A binder for this site has to solve a mixed chemical problem. The largely helical surface sets greasy side chains beside polar and positively charged ones, so covering the former risks stripping water from the latter without supplying new partners. The target is YdaS, a bacterial antitoxin, here from an uncultured Caudovirales phage, and the binder is a nanobody.

Target sequence: MSMPKREFVSPAQAVIEAFGTNAEVARIISVSKSTITRWGYDKANKGTDGRVPQKYWPTLLDAARKRKIKLNVRDLAGL

Starting nanobody: QVQLVESGGGLVQAGGSLRLSCAASGSISSIWLLGWYRQAPGKQRELVAVIVPSGERHYADSVEGRSTISSDNAKNTVYLQLSSLKPEDTAVYYCNALVRVSPVRRDYQDYWGQGTQVTVSS

This is the structural model for those sequences.
């Protein structure tokens, strides 16, 4: 029996894909586009290893709901 | 402001159980989310369990089936029940609250407890 191998999709990537671009995500949460890009970086490079900081979760979820985009807490938490 | 105080950590043998508690005080009506993280030596802090605004509970894969997050709203306390403990569960466990800190703006801030050590011996 072989188990299907799912490609890892980080919370940061899931958010970017949900809203389309780094620039759009940056507009939604009022940060620079480079801040969004750094989510993909490790901590040594001022990133978050693909994680979305929790302080942005409520705003992102509200924006997704208003736009009828599928995005939930499980996607943001990487669960 | 929100203050979080954890308790219930300790030394336990593999296969054992612990219940961690987190008492919240202060501006608790502004809490949007409550959860538990843990950090083992040399590792990143990782999410263990969370209660979201809908009331749903979510767990990291590493503890799924072996943990239960619950709350007692009358006591402003959230619990993490851990069972079937393994040495890999050894970590400092932190209570976390995401709090709306501005009634005008959508500004949120994380608040953290001081942490409680869980040590699982083989």
């Amino acid at each position: 029996m072989s188990m299907p191998k799912r490609e890892f999709v980080s919370p940061a990537q899931a958010v970017i894909e949900a809203f389309g671009t780094n620039a759009e995500v940056a507009r939604i949460i009022s940060v620079s586009k480079s801040t969004i890009t750094r989510w993909g970086y490790d901590k040594a490079n001022k990133g978050t290893d693909g994680r979305v900081p929790q302080k942005y979760w409520p705003t992102l979820l509200d924006a997704a709901r208003k736009r009828k985009i599928k995005l939930n807490v499980r996607d943001l938490a990487g669960l | 402001q929100v203050q979080l105080v954890e308790s219930g950590g300790g030394l336990v043998q593999a296969g054992g159980s612990l219940r961690l508690s987190c008492a919240a005080s202060g501006s608790i009506s502004s809490i949007w989310l409550l959860g538990w993280y843990r950090q083992a030596p040399g590792k990143q802090r990782e999410l263990v369990a969370v209660i979201v605004p809908s009331g749903e509970r979510h767990y990291a894969d590493s503890v799924e089936g072996r943990s239960t997050i619950s709350s007692d709203n009358a006591k402003n306390t959230v619990y993490l029940q851990l069972s079937s403990l393994k040495p890999e569960d050894t970590a400092v466990y932190y209570c976390n609250a995401l709090v709306r800190v501005s009634p005008v703006r959508r500004d949120y801030q994380d608040y953290w407890g001081q942490g409680t050590q869980v040590t699982v011996s083989s």

Every structure here is predicted, and every statement about binding is inferred from those predictions, with nothing measured. Numbering runs sequentially along each chain rather than by an antibody scheme. Each step makes substitutions in the parent, the best binder so far.

We begin with proline in place of Arg106 and lysine in place of Gln109, both in CDR3. Against the parent, they raise predicted affinity. Arg106 forms a salt bridge with target Asp62 but sits near the like charge of target Lys66, whereas proline only grazes target Thr59. Position 109 makes no steady contact either way. Relieved repulsion or a stiffer loop may help, though neither substitution is tested alone. This variant becomes the parent.

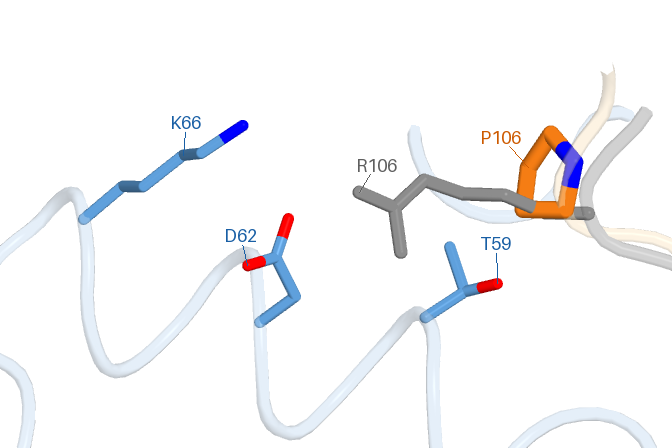
Proline in place of Arg106 near target Thr59, Asp62 and Lys66, with the old side chain gray, the new one orange and target residues blue. Each close-up shows one of several predicted models, with close polar atoms joined by dashes; the description keeps to bonds found in a majority of the models.

Carrying tryptophan in place of Tyr59 in CDR2 and arginine in place of Tyr108 in CDR3, the binder is predicted to be far weaker. In the parent, Tyr59 brushes target Arg74 and Leu79, and Tyr108 rests on target Lys55 and Pro58. Arginine beside that lysine could be repelled, but the variant cannot be placed reliably, so this remains conjecture.

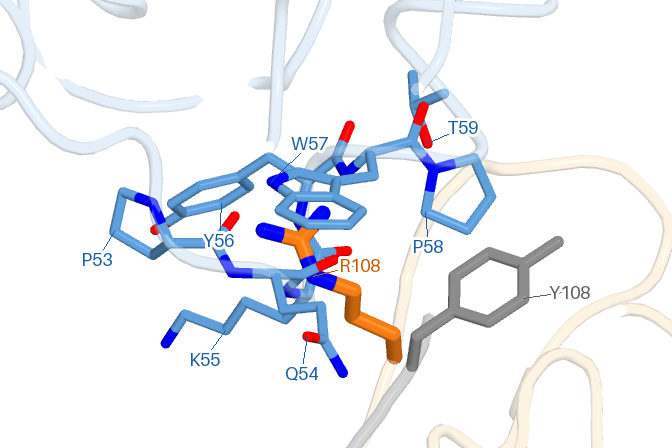
Arginine in place of Tyr108, laid onto the parent's pose, with target Lys55, Pro58 and their neighbors.

With asparagine in place of His58, phenylalanine in place of Leu98 and serine in place of Asp110, the binder is expected to bind much worse. In the parent, His58 of CDR2 lies against target Val73 and Arg74. In CDR3, Leu98 covers target Gln54 and Pro58, and Asp110 hydrogen-bonds to that glutamine. No trustworthy pose emerges to show which change matters.

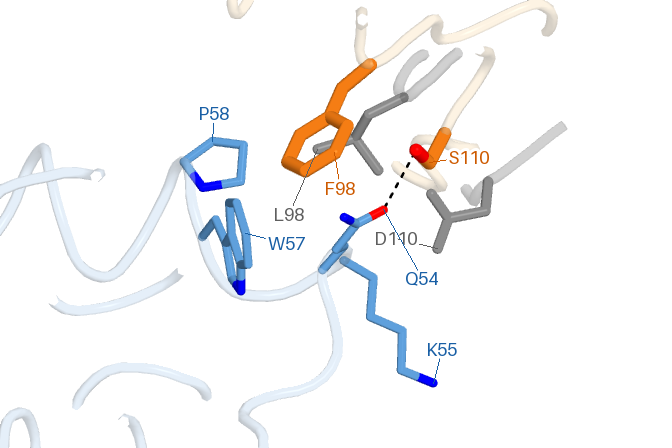
Phenylalanine in place of Leu98 and serine in place of Asp110, with target Gln54, Lys55, Trp57 and Pro58.

With alanine in place of His58 alone, modelled recognition of the target improves. Alanine keeps the contact with target Arg74 and gives up target Val73, which binder Glu56 now packs against and hydrogen-bonds through its backbone. Binder Trp32 gains target Trp57, while binder Gln44 loses its hydrogen bonds to target Asp49 and Arg51. The smaller side chain seemingly lets the binder settle differently, and this variant becomes the parent.

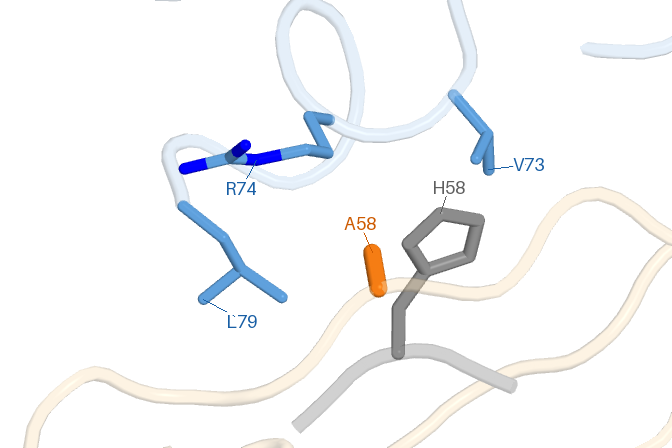
Alanine in place of His58, with target Val73, Arg74 and Leu79.

Applied to this parent, alanine in place of both Glu56 and Asp110 disfavors predicted binding. Position 56 loses its contact with target Asn72 and its hydrogen bond to the backbone of target Val73, and position 110 loses its bond to target Gln54. Methyl groups cannot accept hydrogen bonds, which plausibly explains the combined cost.

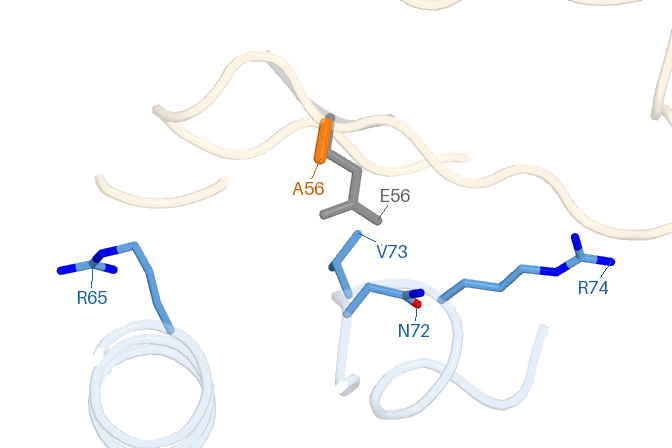
Alanine in place of Glu56, with target Arg65, Asn72, Val73 and Arg74.

For threonine in place of Ile28 and alanine in place of Leu33, both in CDR1, computed affinity is far lower. Position 28 has no lasting contact before or after. Leu33 leans on target Trp57, which alanine fails to reach, and binder Asp110 also lets go of target Gln54. Lost hydrophobic packing is the likelier cause.

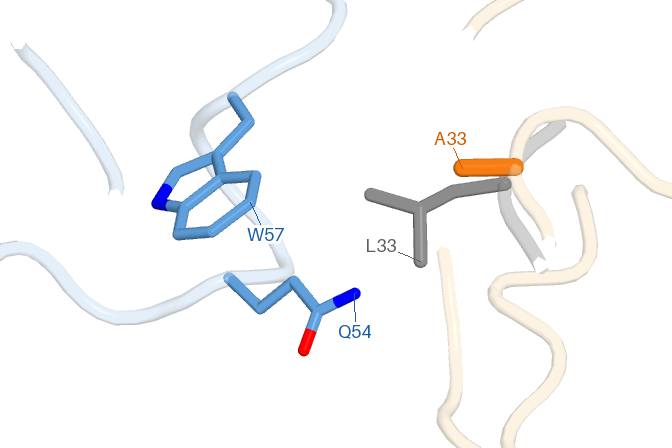
Alanine in place of Leu33, with target Gln54 and Trp57.

Threonine in place of Val104 keeps predicted affinity about level with the parent. Neither side chain at this CDR3 position steadily touches the target, so the added hydroxyl presumably has little to influence. The parent stays.

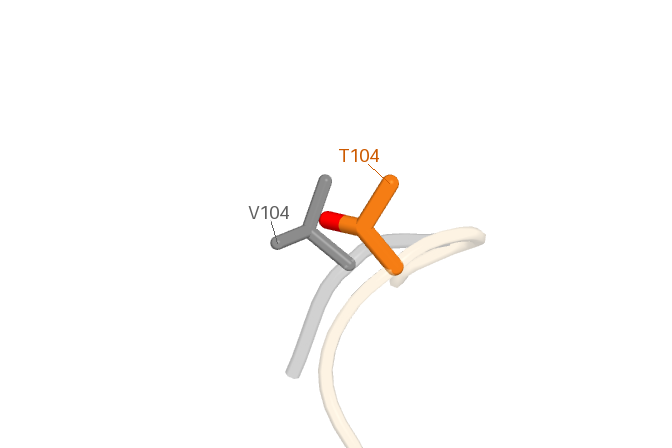
Threonine in place of Val104, with no target residue close enough to draw.

Carrying threonine in place of Ile28, asparagine in place of Pro53 and aspartate in place of Ser54, the binder is predicted to be stronger. Positions 28 and 53 stay clear of the target, while Asp54 in CDR2 just reaches target Arg65. Binder Val50 gains target Val73, and binder Leu98 leaves target Lys55. Charge attraction or a relaxed CDR2 may contribute, but the credit is shared. All three substitutions enter the parent, and the tolerance of Thr28 strengthens the earlier suspicion of Ala33.

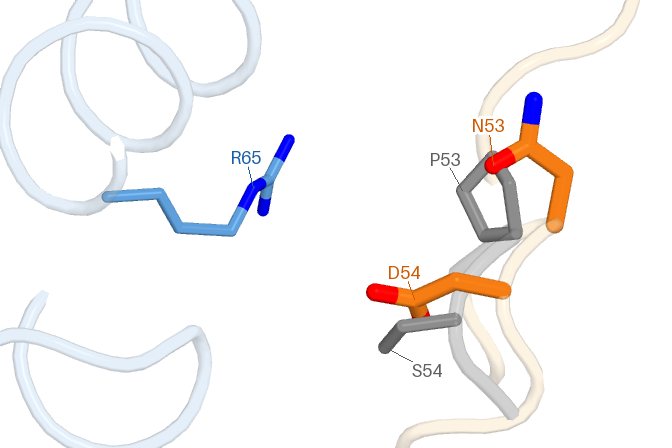
Aspartate in place of Ser54 and asparagine in place of Pro53, with target Arg65.

With histidine in place of Ala58, threonine in place of Val104 and glutamate in place of Asp110, the binder is expected to bind worse. Histidine reclaims target Val73, while binder Val50 loses that residue, Glu56 loses its backbone hydrogen bond, and Trp32 leaves target Trp57. This largely reverses what alanine brought. The longer Glu110 also touches target Gln54 without hydrogen-bonding, so either may be responsible; Thr104 still makes no steady contact.

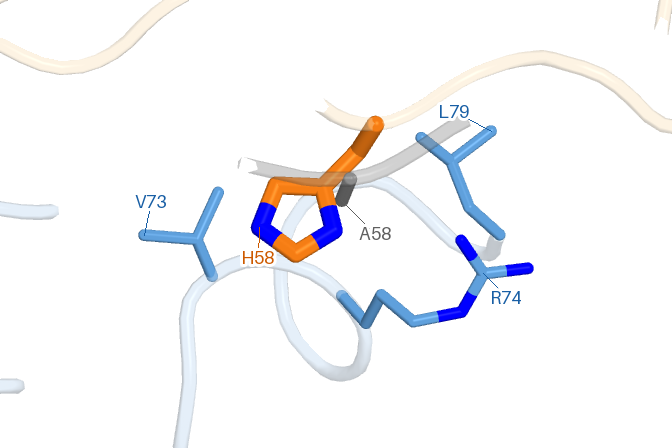
Histidine in place of Ala58, with target Val73, Arg74 and Leu79.

With tyrosine in place of Leu98, modelled recognition is far poorer than the parent's. The ring keeps target Gln54 and Pro58 and adds target Lys55. Elsewhere, however, binder Leu47 leaves target Ala77 and Leu79, and binder Tyr59 loses its backbone hydrogen bond to target Arg74. Extra bulk here appears to lever another part of the interface open.

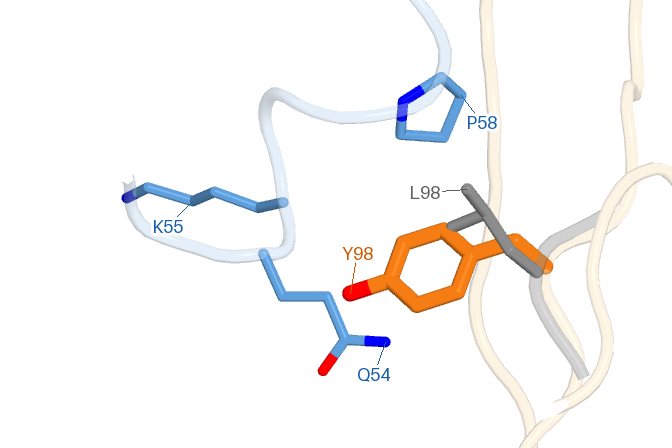
Tyrosine in place of Leu98, with the old binder laid onto the new pose, beside target Gln54, Lys55 and Pro58.

Together, phenylalanine in place of Leu33, glutamine in place of Val50 and lysine in place of Tyr59 strongly disfavor predicted binding. The original residues meet target Trp57, Val73 and Arg74, respectively. Crowding, a buried polar group and a positive charge near arginine are all possible causes, but the pose is too uncertain to choose among them.

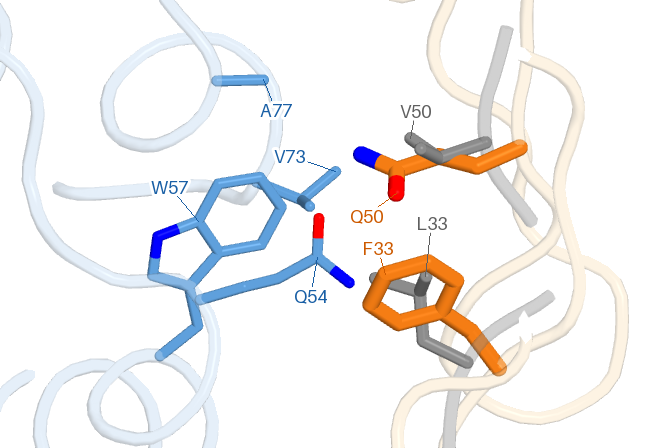
Phenylalanine in place of Leu33 and glutamine in place of Val50, laid onto the parent's pose, with target Gln54, Trp57, Val73 and Ala77.

For valine in place of both Trp32 and Tyr59, with glutamine in place of Leu98, computed affinity is much lower. Trp32 in CDR1 spans target Trp57, Pro58 and Leu61, whereas valine reaches only the proline. Position 59 loses its bond to target Arg74. Gln98 gains a hydrogen bond to the backbone of target Gln54, but binder Asp110 loses its bond to that residue. The new polar contact apparently cannot offset these losses.

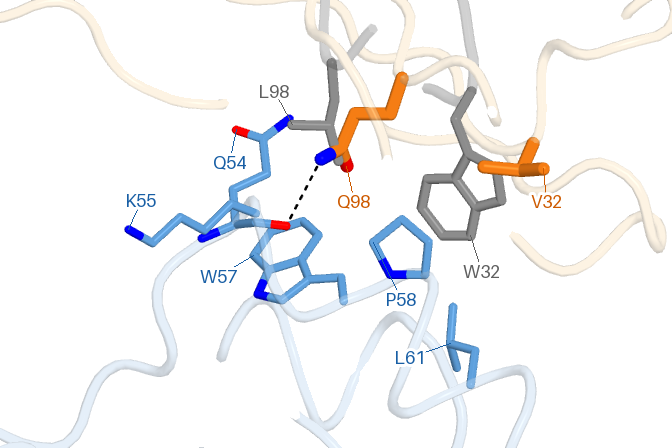
Glutamine in place of Leu98 and valine in place of Trp32, with target Gln54, Lys55, Trp57, Pro58 and Leu61.

Arginine in place of Tyr59 and asparagine in place of Tyr108 sharply lower predicted affinity. Arg59 merely skims target Arg74, without the backbone hydrogen bond, and binder Glu64 loses its salt bridge to that arginine. Asn108 bonds to the backbone of target Lys55 but abandons target Pro58. Binder Arg100 gains a salt bridge with target Asp62, which seems a poor return for the two rings.

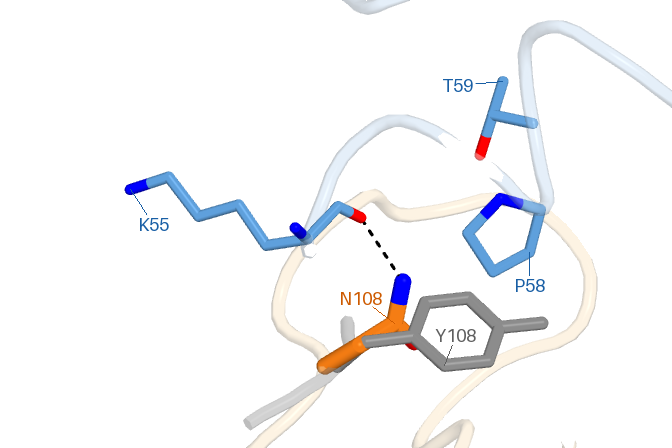
Asparagine in place of Tyr108, with target Lys55, Pro58 and Thr59.

Carrying histidine in place of Leu33, the binder is predicted to be much weaker. Histidine still meets target Trp57 and adds target Gln54, while binder Val50 slips off target Val73. A rigid, polar ring probably suits this spot less well than a flexible hydrocarbon.

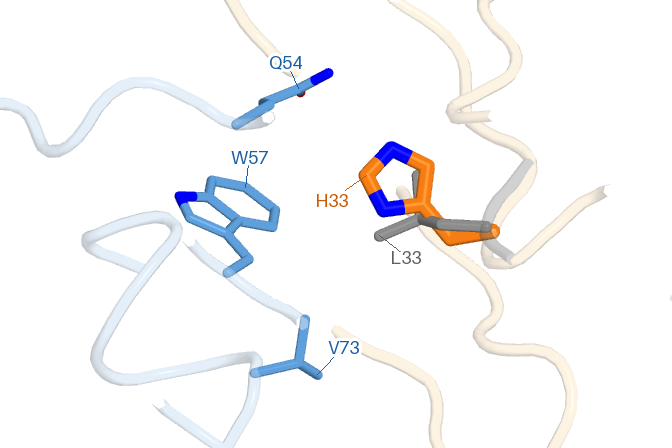
Histidine in place of Leu33, with target Gln54, Trp57 and Val73.

With tyrosine in place of Leu33 and glutamate in place of Asp110, the binder is expected to bind far worse. Tyrosine keeps target Trp57 and hydrogen-bonds to target Gln54, while Glu110 loses the bond that aspartate makes there. The ring may crowd the glutamine, although the two effects cannot be separated.

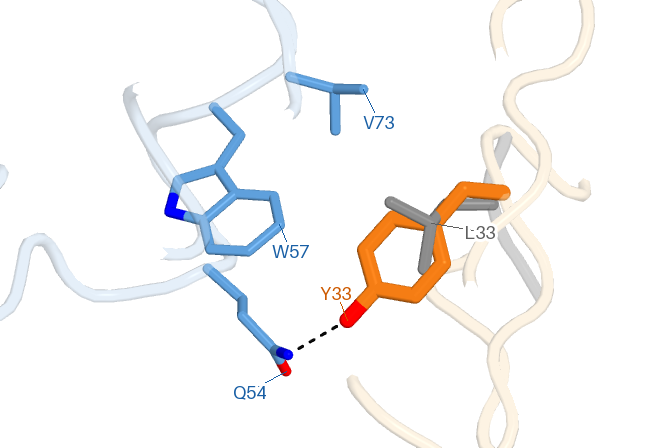
Tyrosine in place of Leu33, with target Gln54, Trp57 and Val73.

With isoleucine in place of Val52, arginine in place of Tyr108 and tyrosine in place of Asp110, modelled recognition is much poorer. Ile52 in CDR2 retains target Val73. Arg108 hydrogen-bonds to target Thr59 and the Lys55 backbone, and Tyr110 to the backbone of target Gln54 and Lys55, while binder Asn96 loses its bond to that glutamine. These contacts do not readily explain so large a drop, though trading negative for positive charge near a lysine may contribute.

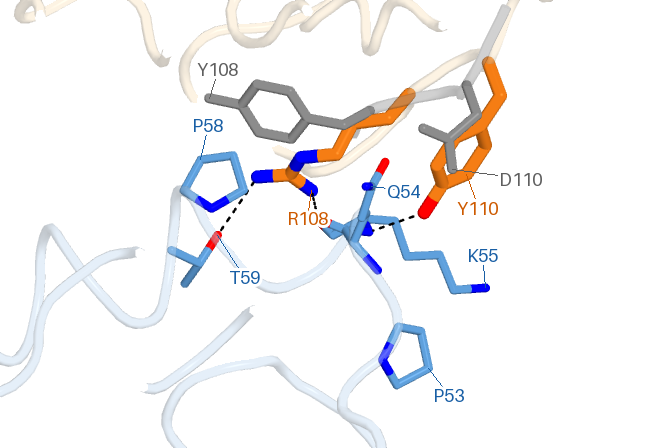
Arginine in place of Tyr108 and tyrosine in place of Asp110, with target Pro53, Gln54, Lys55, Pro58 and Thr59.

The best design overall carries Thr28, Asn53, Asp54, Ala58, Pro106 and Lys109. It has a confidently modelled interface and is predicted to bind far better than the starting nanobody.

Final nanobody: QVQLVESGGGLVQAGGSLRLSCAASGSTSSIWLLGWYRQAPGKQRELVAVIVNDGERAYADSVEGRSTISSDNAKNTVYLQLSSLKPEDTAVYYCNALVRVSPVRPDYKDYWGQGTQVTVSS

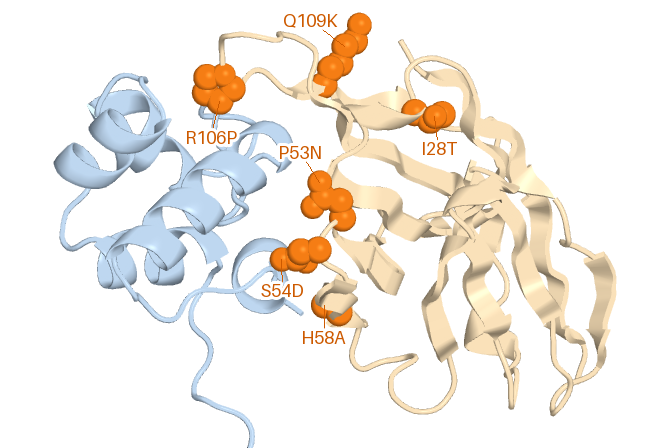
The final complex, with the target pale blue, the binder pale orange and side chains that differ from the start as orange spheres.

For this target, the predictions favor close hydrophobic packing bordered by well-placed polar groups. Target Trp57, Pro58 and Leu61 are best covered by a broad ring at binder position 32, leucines at 33 and 98, and tyrosine at 108. Target Gln54 takes hydrogen bonds from binder Tyr37, Asn96 and the short acid Asp110.

Target Val73 is served by binder Val50, Val52 and Glu56, with a small residue at 58 apparently making room. Target Arg74 pairs with binder Asp61 and Glu64 and the backbone of Tyr59, while binder Leu47 covers target Ala77 and Leu79.

The predictions argue against rings at binder positions 33 and 98 and histidine at 58. Less certainly, because these changes come only in combinations, they disfavor shrinking Trp32 or Leu33 and replacing Tyr59, Tyr108 or Asp110, particularly with positive charge at 59 or 108. Extra contacts are not worth pursuing when they displace the ones that already fit.